A tyrosine on one helix of the hydrogenase maturation protease from Clostridium thailandense lay against the third helix of the starting minibinder. The site continued from there across neighbouring strands and loops. All structures here were computed, and every effect on binding is a prediction from the modelled interface, not a measurement.

Target sequence: MNKKIIAVGNMVMCDDGIGIKIAEFLHYDFKLLGYDTIIIETNIENCMDKIEDSDFLIVVGSSYYDIEPGTINLTPLNEVNLDSLYFSQYILNLLELIKTSNKNVSGFLISVEASEFYFNPDLSYDLNSKLDTICKKLLNYISVINRLNLIS

Starting binder: MTLKTHDDLTAFMRERGFDDEEVEIGIGYAKGEAAKFSPEQKKLVAEFSKKLDAAMEAEAAKQ

The two are predicted to dock like this:
């Protein structure tokens, strides 16, 4: 079973880049936990060669529930509502492509609530000010998932 | 236990003191259901997330 973290989003649309920013800061920590990190900025179709049958995936991207920015949600991949208006379109496009590819993958979506969505190559002030805390929380989630699945 | 599926996540939460309503809120809202969140429900999702963050932090510390 190969373990992969897939960070998706549009880096020029402000907080839609949060998943990729997290992966840029944490890729070494993820590697120490045994995860390959895949960063997908806009061209989702080109990543399908990197996703293999029976992979365990943690997808990281932005959400838009209009709740406190930086809020983290954890969702089993097979339970994500593909018609949702509350997730980054890049998350939904990736999951739709995986579904149609007939690859049997498992894992989770970890979504981080955006503060702002508009043309901006940097994170909003709000998310940028919380980035260290968000990264610590993400690492906690992924470390726990990793440890519990090693014991089984 | 593992942490791979819906049932695993439910068990993880219950073992850490989440009641049935908290588990339902976390799973139901995290799925991204369109157009169903009142202001009160959004506040509950944020509170649930903080509780889950704390549970994950405590679990991570158990090395």
């Amino acid at each position: 079973m190969n373990k992969k973290i897939i960070a998706v989003g549009n880096m020029v649309m402000c907080d839609d880049g949060i998943g990729i920013k997290i992966a840029e800061f944490l890729h070494y920590d993820f590697k120490l936990l045994g995860y390959d990190t895949i960063i997908i900025e806009t061209n989702i179709e080109n990543c399908m060669d990197k996703i293999e049958d029976s992979d365990f995936l943690i997808v990281v991207g932005s959400s838009y529930y209009d709740i406190e920015p930086g809020t983290i949600n954890l969702t089993p991949l097979n339970e994500v509502n593909l018609d949702s208006l509350y997730f980054s379109q890049y998350i939904l496009n990736l999951l739709e492509l995986i579904k149609t590819s007939n690859k049997n993958v498992s894992g989770f979506l970890i979504s981080v609530e955006a503060s702002e969505f508009y043309f901006n190559p940097d994170l909003s002030y709000d998310l940028n000010s919380k980035l260290d805390t968000i990264c610590k929380k993400l690492l906690n989630y992924i470390s726990v998932i990793n440890r519990l699945n090693l014991i089984s | 236990m593992t942490l791979k599926t819906h049932d695993d996540l439910t068990a993880f939460m219950r073992e850490r003191g989440f009641d049935d309503e908290e588990v339902e809120i976390g799973i139901g809202y995290a799925k991204g259901e369109a157009a169903k969140f009142s202001p009160e429900q959004k506040k509950l999702v944020a509170e649930f997330s903080k509780k889950l963050d704390a549970a994950m932090e405590a679990e991570a510390a158990k090395q």

Each variant was compared with the parent sequence, the best design up to that point. All changes were in the binder.

## F37Y/S49E

Binder Phe37 packed against target Tyr65 and Tyr86, and Ser49, in helix 3, hydrogen-bonded to the backbone of target Ile72. Together, the changes would probably compromise binding. Tyr37 kept no steady contact, and Glu49 rested on target Thr71 and Asn73 without the hydrogen bond. Either loss could have been responsible.

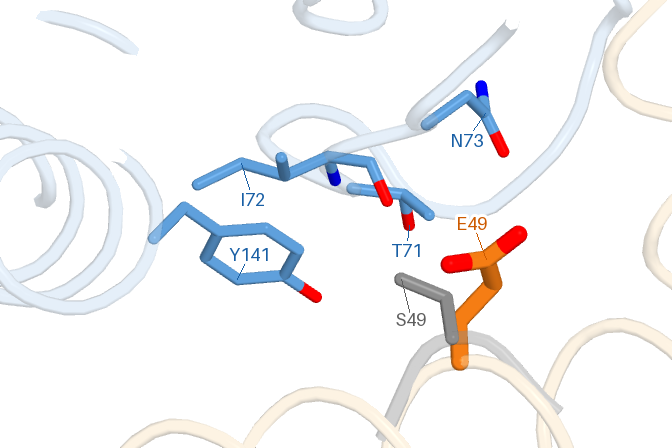
S49E beside target Thr71, Ile72 and Asn73, with the old side chain gray, the new one orange and target residues blue. The close-ups each come from a single predicted structure, whose polar contacts are dashed; some don't hold up in repeat predictions, and the text doesn't count them.

## M1W/E59W

Binder Met1 grazed target Leu148, while Glu59, in helix 3, lay on target Val144 and formed a salt bridge with Arg147. The pair seemed to hurt predicted binding severely. No reliable pose emerged. Losing the salt bridge was a plausible cause, though neither change was tested alone.

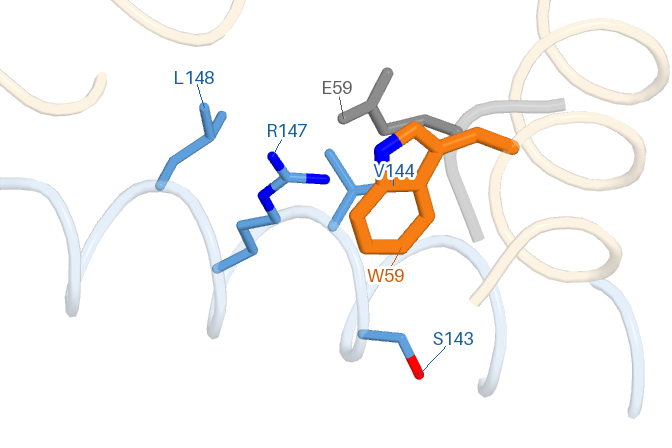
E59W near target Val144, Arg147 and Leu148.

## F37L/M56K

Binder Phe37 lay against the two loop tyrosines, and Met56, in helix 3, against target Tyr141 and Val144. This variant was predicted to be strongly affinity-reducing. It could not be placed with confidence. A charge on a nonpolar patch may have been costly, as may the loss of the ring at position 37.

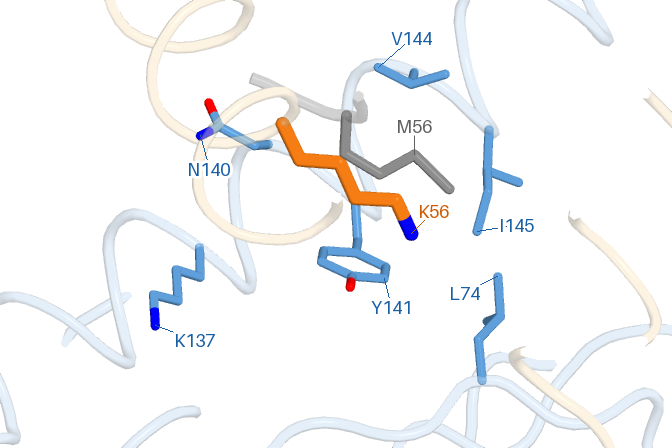
M56K, laid onto the parent pose, near target Leu74, Tyr141 and Val144.

## Q63E

The binder's C-terminal Gln63 only brushed target Arg147. Introducing Q63E left predicted affinity about unchanged, and the parent was kept. Glu63 formed no lasting contact despite its complementary charge, perhaps because the chain end was mobile.

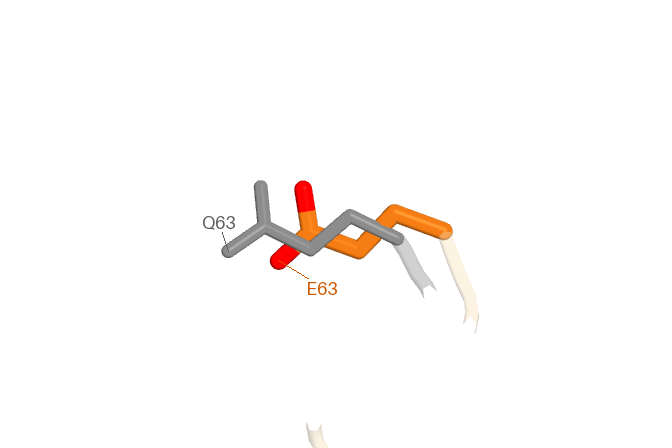
Q63E, with no target residue close enough to be drawn.

## M1Y/Q63W

The binder's terminal residues, Met1 and Gln63, made marginal contact with target Leu148 and Arg147, respectively. Following these changes, the binder was expected to bind more weakly. Tyr1 remained marginal, while Trp63 settled on target Val144 and Arg147. Elsewhere, binder Leu3 left target Leu148 and binder Lys31 lost its salt bridge to target Glu79, possibly outweighing the added packing.

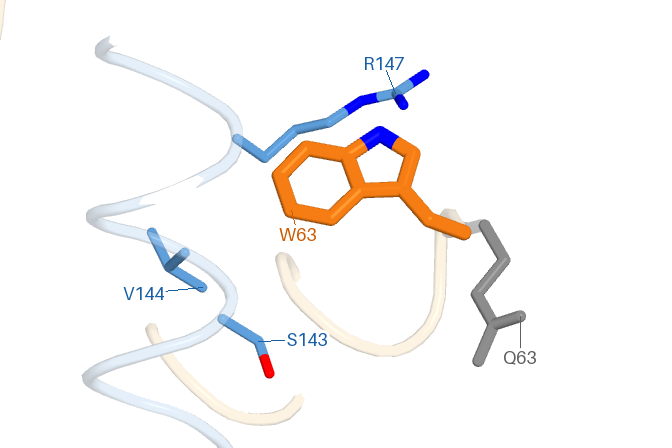
Q63W near target Ser143, Val144 and Arg147.

## T2N/K42E

Binder Thr2 touched target Ser152, and Lys42, in helix 3, packed on target Asp66 and Ile67, forming a salt bridge with the aspartate. With both changes, binding would probably be badly compromised. The model found no dependable pose. Repulsion between Glu42 and Asp66 was the likelier explanation, but T2N could not be excluded.

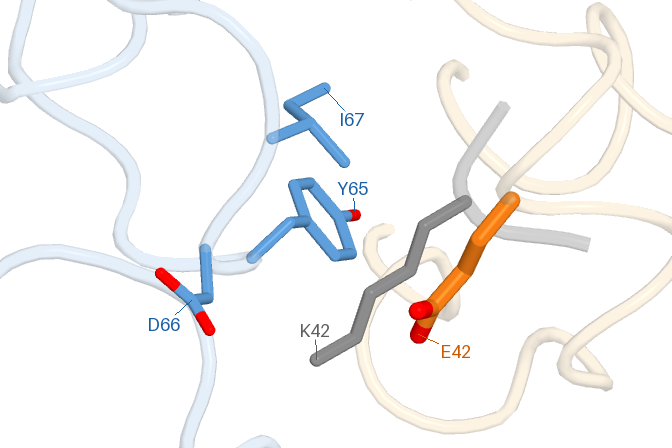
K42E, laid onto the parent pose, near target Tyr65, Asp66 and Ile67.

## D53F

Binder Asp53, in helix 3, formed a salt bridge with target Lys137 and hydrogen-bonded to Tyr141, packing against both. D53F seemed to do great harm to predicted binding. Phe53 still touched Tyr141, but the polar bonds disappeared and the pose shifted, with binder Leu3 leaving target Ile145 and Leu148. The carboxylate apparently fixed the helix in a way that a ring could not.

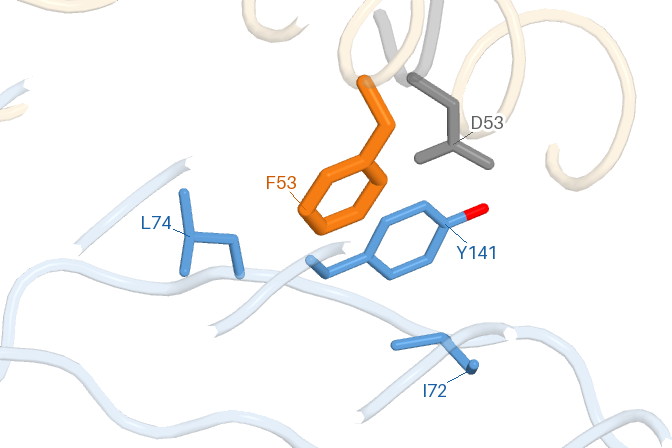
D53F near target Ile72, Leu74 and Tyr141, with the old binder laid onto the new pose.

## D53Y/E57T

Binder Asp53 bridged target Lys137 and Tyr141, while Glu57, a turn further along, hardly reached target Asn140. The variant was computed to be sharply affinity-reducing. No pose was convincing. As with D53F, this suggested that position 53 needed its carboxylate, although E57T may have contributed.

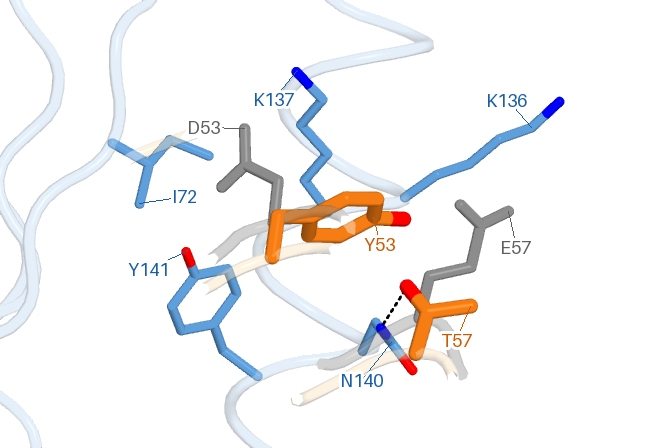
D53Y/E57T near target Lys137, Asn140 and Tyr141.

## L52E

Binder Leu52, in helix 3, packed against target Tyr141. Introducing L52E greatly decreased predicted affinity. The complex no longer had a well-defined pose. Although the adjacent position suited an acid, this one presumably needed a nonpolar side chain, whether for the tyrosine ring or the binder's own core.

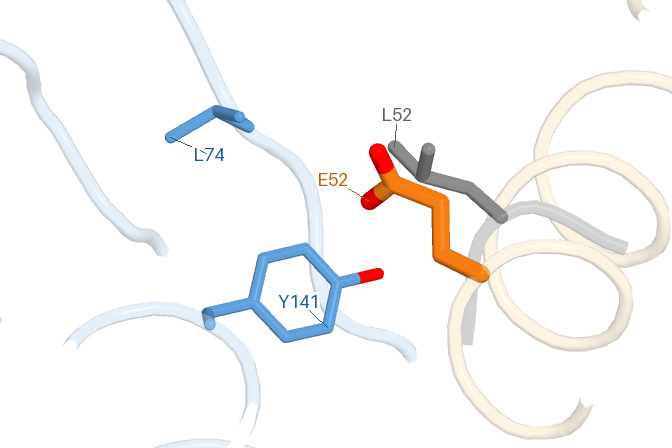
L52E, laid onto the parent pose, near target Leu74 and Tyr141.

## Y29E

Binder Tyr29, in helix 2, made a backbone hydrogen bond to target Tyr65. Following Y29E, the modelled binder bound more weakly. Glu29 held no steady contact, and its neighbours Ala30 and Lys31 lost their bonds to target Thr75 and Glu79. The ring may have helped seat this end of the helix.

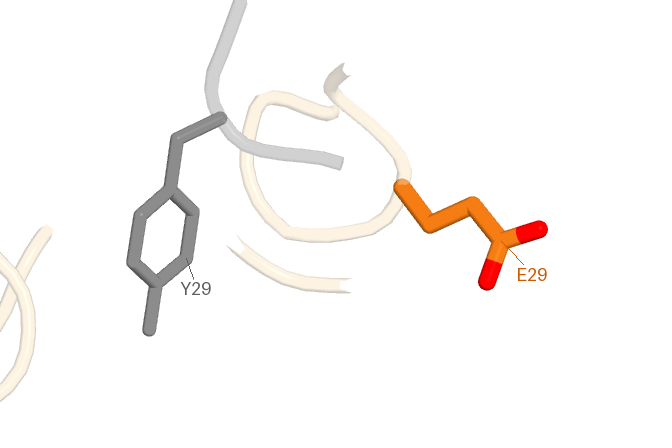
Y29E, with the old binder laid onto the new pose and no target residue close enough to be drawn.

## G32V

The backbone of binder Gly32, just beyond helix 2, hydrogen-bonded to target Tyr65, Asn81 and Ser84. G32V would probably impair binding. Val32 lost those bonds and merely skimmed target Tyr65 and Tyr86. A branched side chain likely hindered the close approach or backbone shape that glycine allowed.

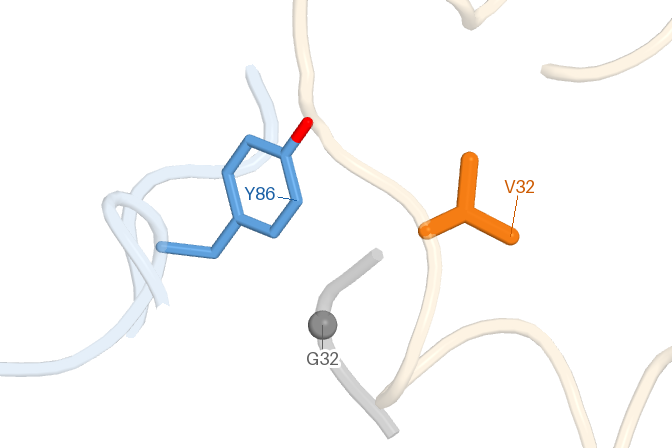
G32V near target Tyr86, with the old binder laid onto the new pose.

## K4R/A35G

Binder Lys4 packed on target Phe56 and Asn149, and the backbone of Ala35, in the loop after helix 2, hydrogen-bonded to target Tyr86. The pair seemed to help predicted binding and became the parent sequence. Arg4 hydrogen-bonded to Asn149, Gly35 made only faint contact, and binder Tyr29 gained packing on target Ile67 and Thr71. The benefit could not be assigned to either change.

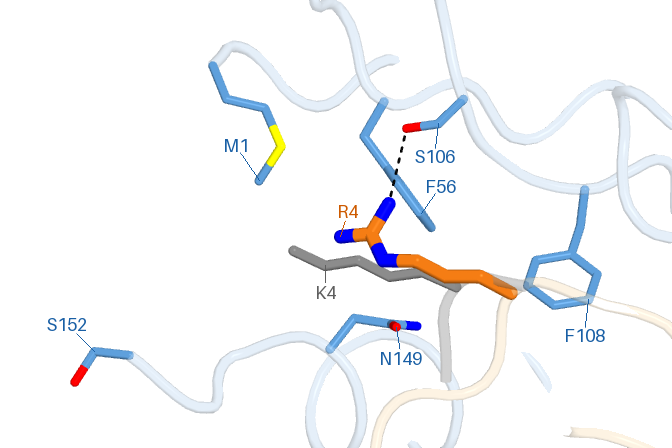
K4R near target Phe56, Phe108 and Asn149.

## G35Y

Binder Gly35 was only just in contact with target Tyr65 and Tyr86. G35Y was predicted to be affinity-enhancing and was carried forward. Tyr35 packed against both rings, probably supplying aromatic surface that glycine lacked. The gain came even though binder Arg4 lost its hydrogen bond to target Asn149.

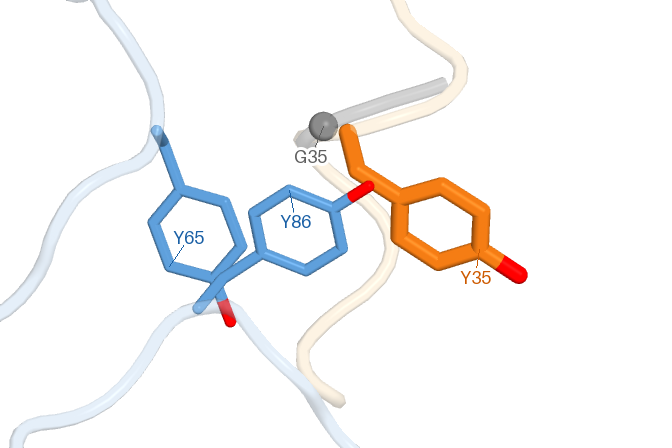
G35Y beside target Tyr65 and Tyr86.

## A30S

Binder Ala30, in helix 2, made a backbone hydrogen bond to target Thr75. Introducing A30S left computed affinity much as it was, so it was not retained. Ser30 kept that bond and added one to the backbone of target Leu74, but binder Tyr35 lost its packing on target Tyr65. Gains and losses may have cancelled.

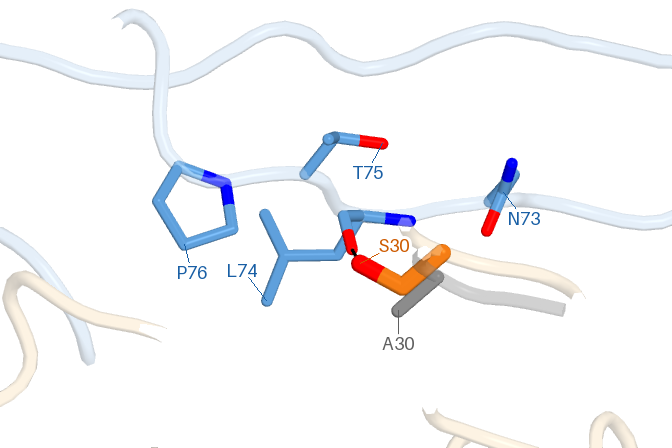
A30S near target Asn73, Leu74 and Thr75.

## H6F/F48Y

Binder His6, in helix 1, packed on target Pro76 and Glu79 and hydrogen-bonded to the latter; Phe48, in helix 3, had no steady target contact. Following these changes, the binder was predicted to bind more strongly, and both entered the parent sequence. Phe6 covered target Thr75, Pro76 and Glu79, while Tyr48 still made no lasting contact. Binder Lys50 also gained a salt bridge to target Glu68. Broader packing by Phe6 may have helped, but an indirect effect of Tyr48 remained possible.

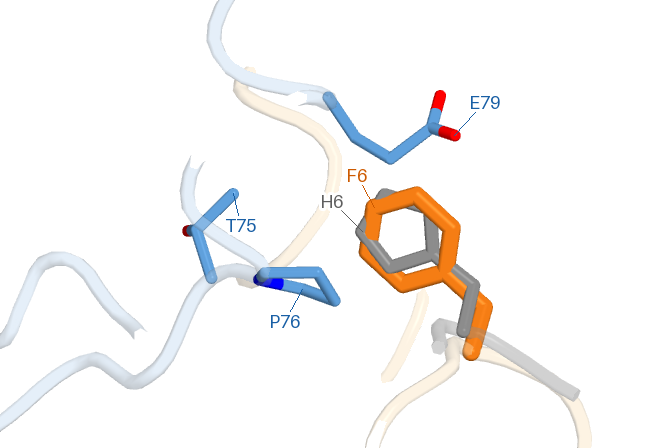
H6F beside target Thr75, Pro76 and Glu79.

## M56F

Binder Met56 lay on target Tyr141 and Val144. With M56F, binding would probably be little affected, and methionine was kept. Phe56 additionally reached target Leu74, but binder Phe12 and Leu52 lost their contacts with Val144 and Tyr141, respectively. The ring seemed to redistribute nonpolar packing without a net gain.

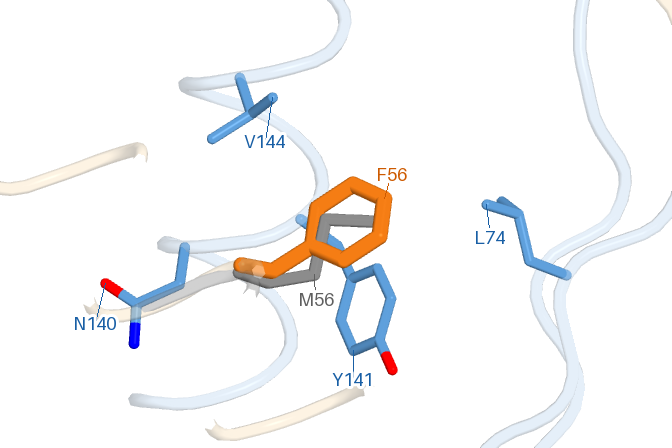
M56F near target Leu74, Tyr141 and Val144.

## The resulting design

The best design carried K4R/H6F/A35Y/F48Y, with position 35 having passed through glycine. It had a confidently modelled interface and was predicted to bind far better than the starting binder.

Final sequence: MTLRTFDDLTAFMRERGFDDEEVEIGIGYAKGEAYKFSPEQKKLVAEYSKKLDAAMEAEAAKQ

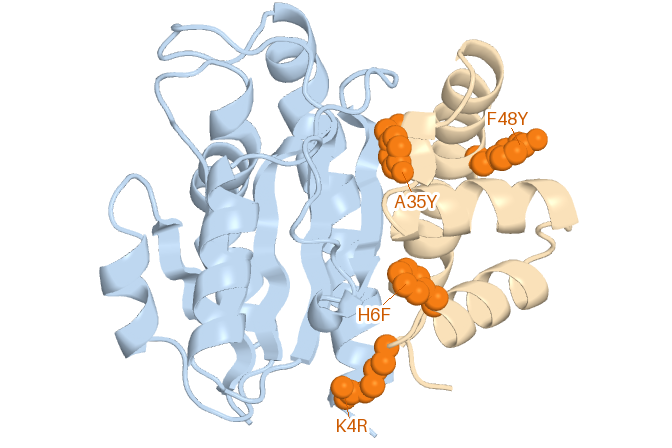
The final complex, with the target pale blue, the binder pale orange and side chains differing from the start as orange spheres.

The predictions favored a binder anchored around target Tyr141, with an aspartate at binder position 53 bonding to it and to Lys137, and nonpolar side chains at 52 and 56 packing against it. They also favored aromatic residues at 35, against target Tyr65 and Tyr86, and at 29, along Ile67 to Asn73. Phenylalanine at 6, over target Thr75, Pro76 and Glu79, and arginine at 4, beside Asn149, were supported only in paired changes. Similarly indirect evidence favored keeping Phe37, Lys42 near the target's Asp66 loop, Ser49 against the Ile72 backbone and Glu59 opposite Arg147.

The clearest things to avoid were a ring at 53, an acid at 52 or 29, and a branched residue in place of Gly32. Lysine at 56, glutamate at 42 and bulky aromatics at the chain ends were also disfavored, though only in combination with other changes.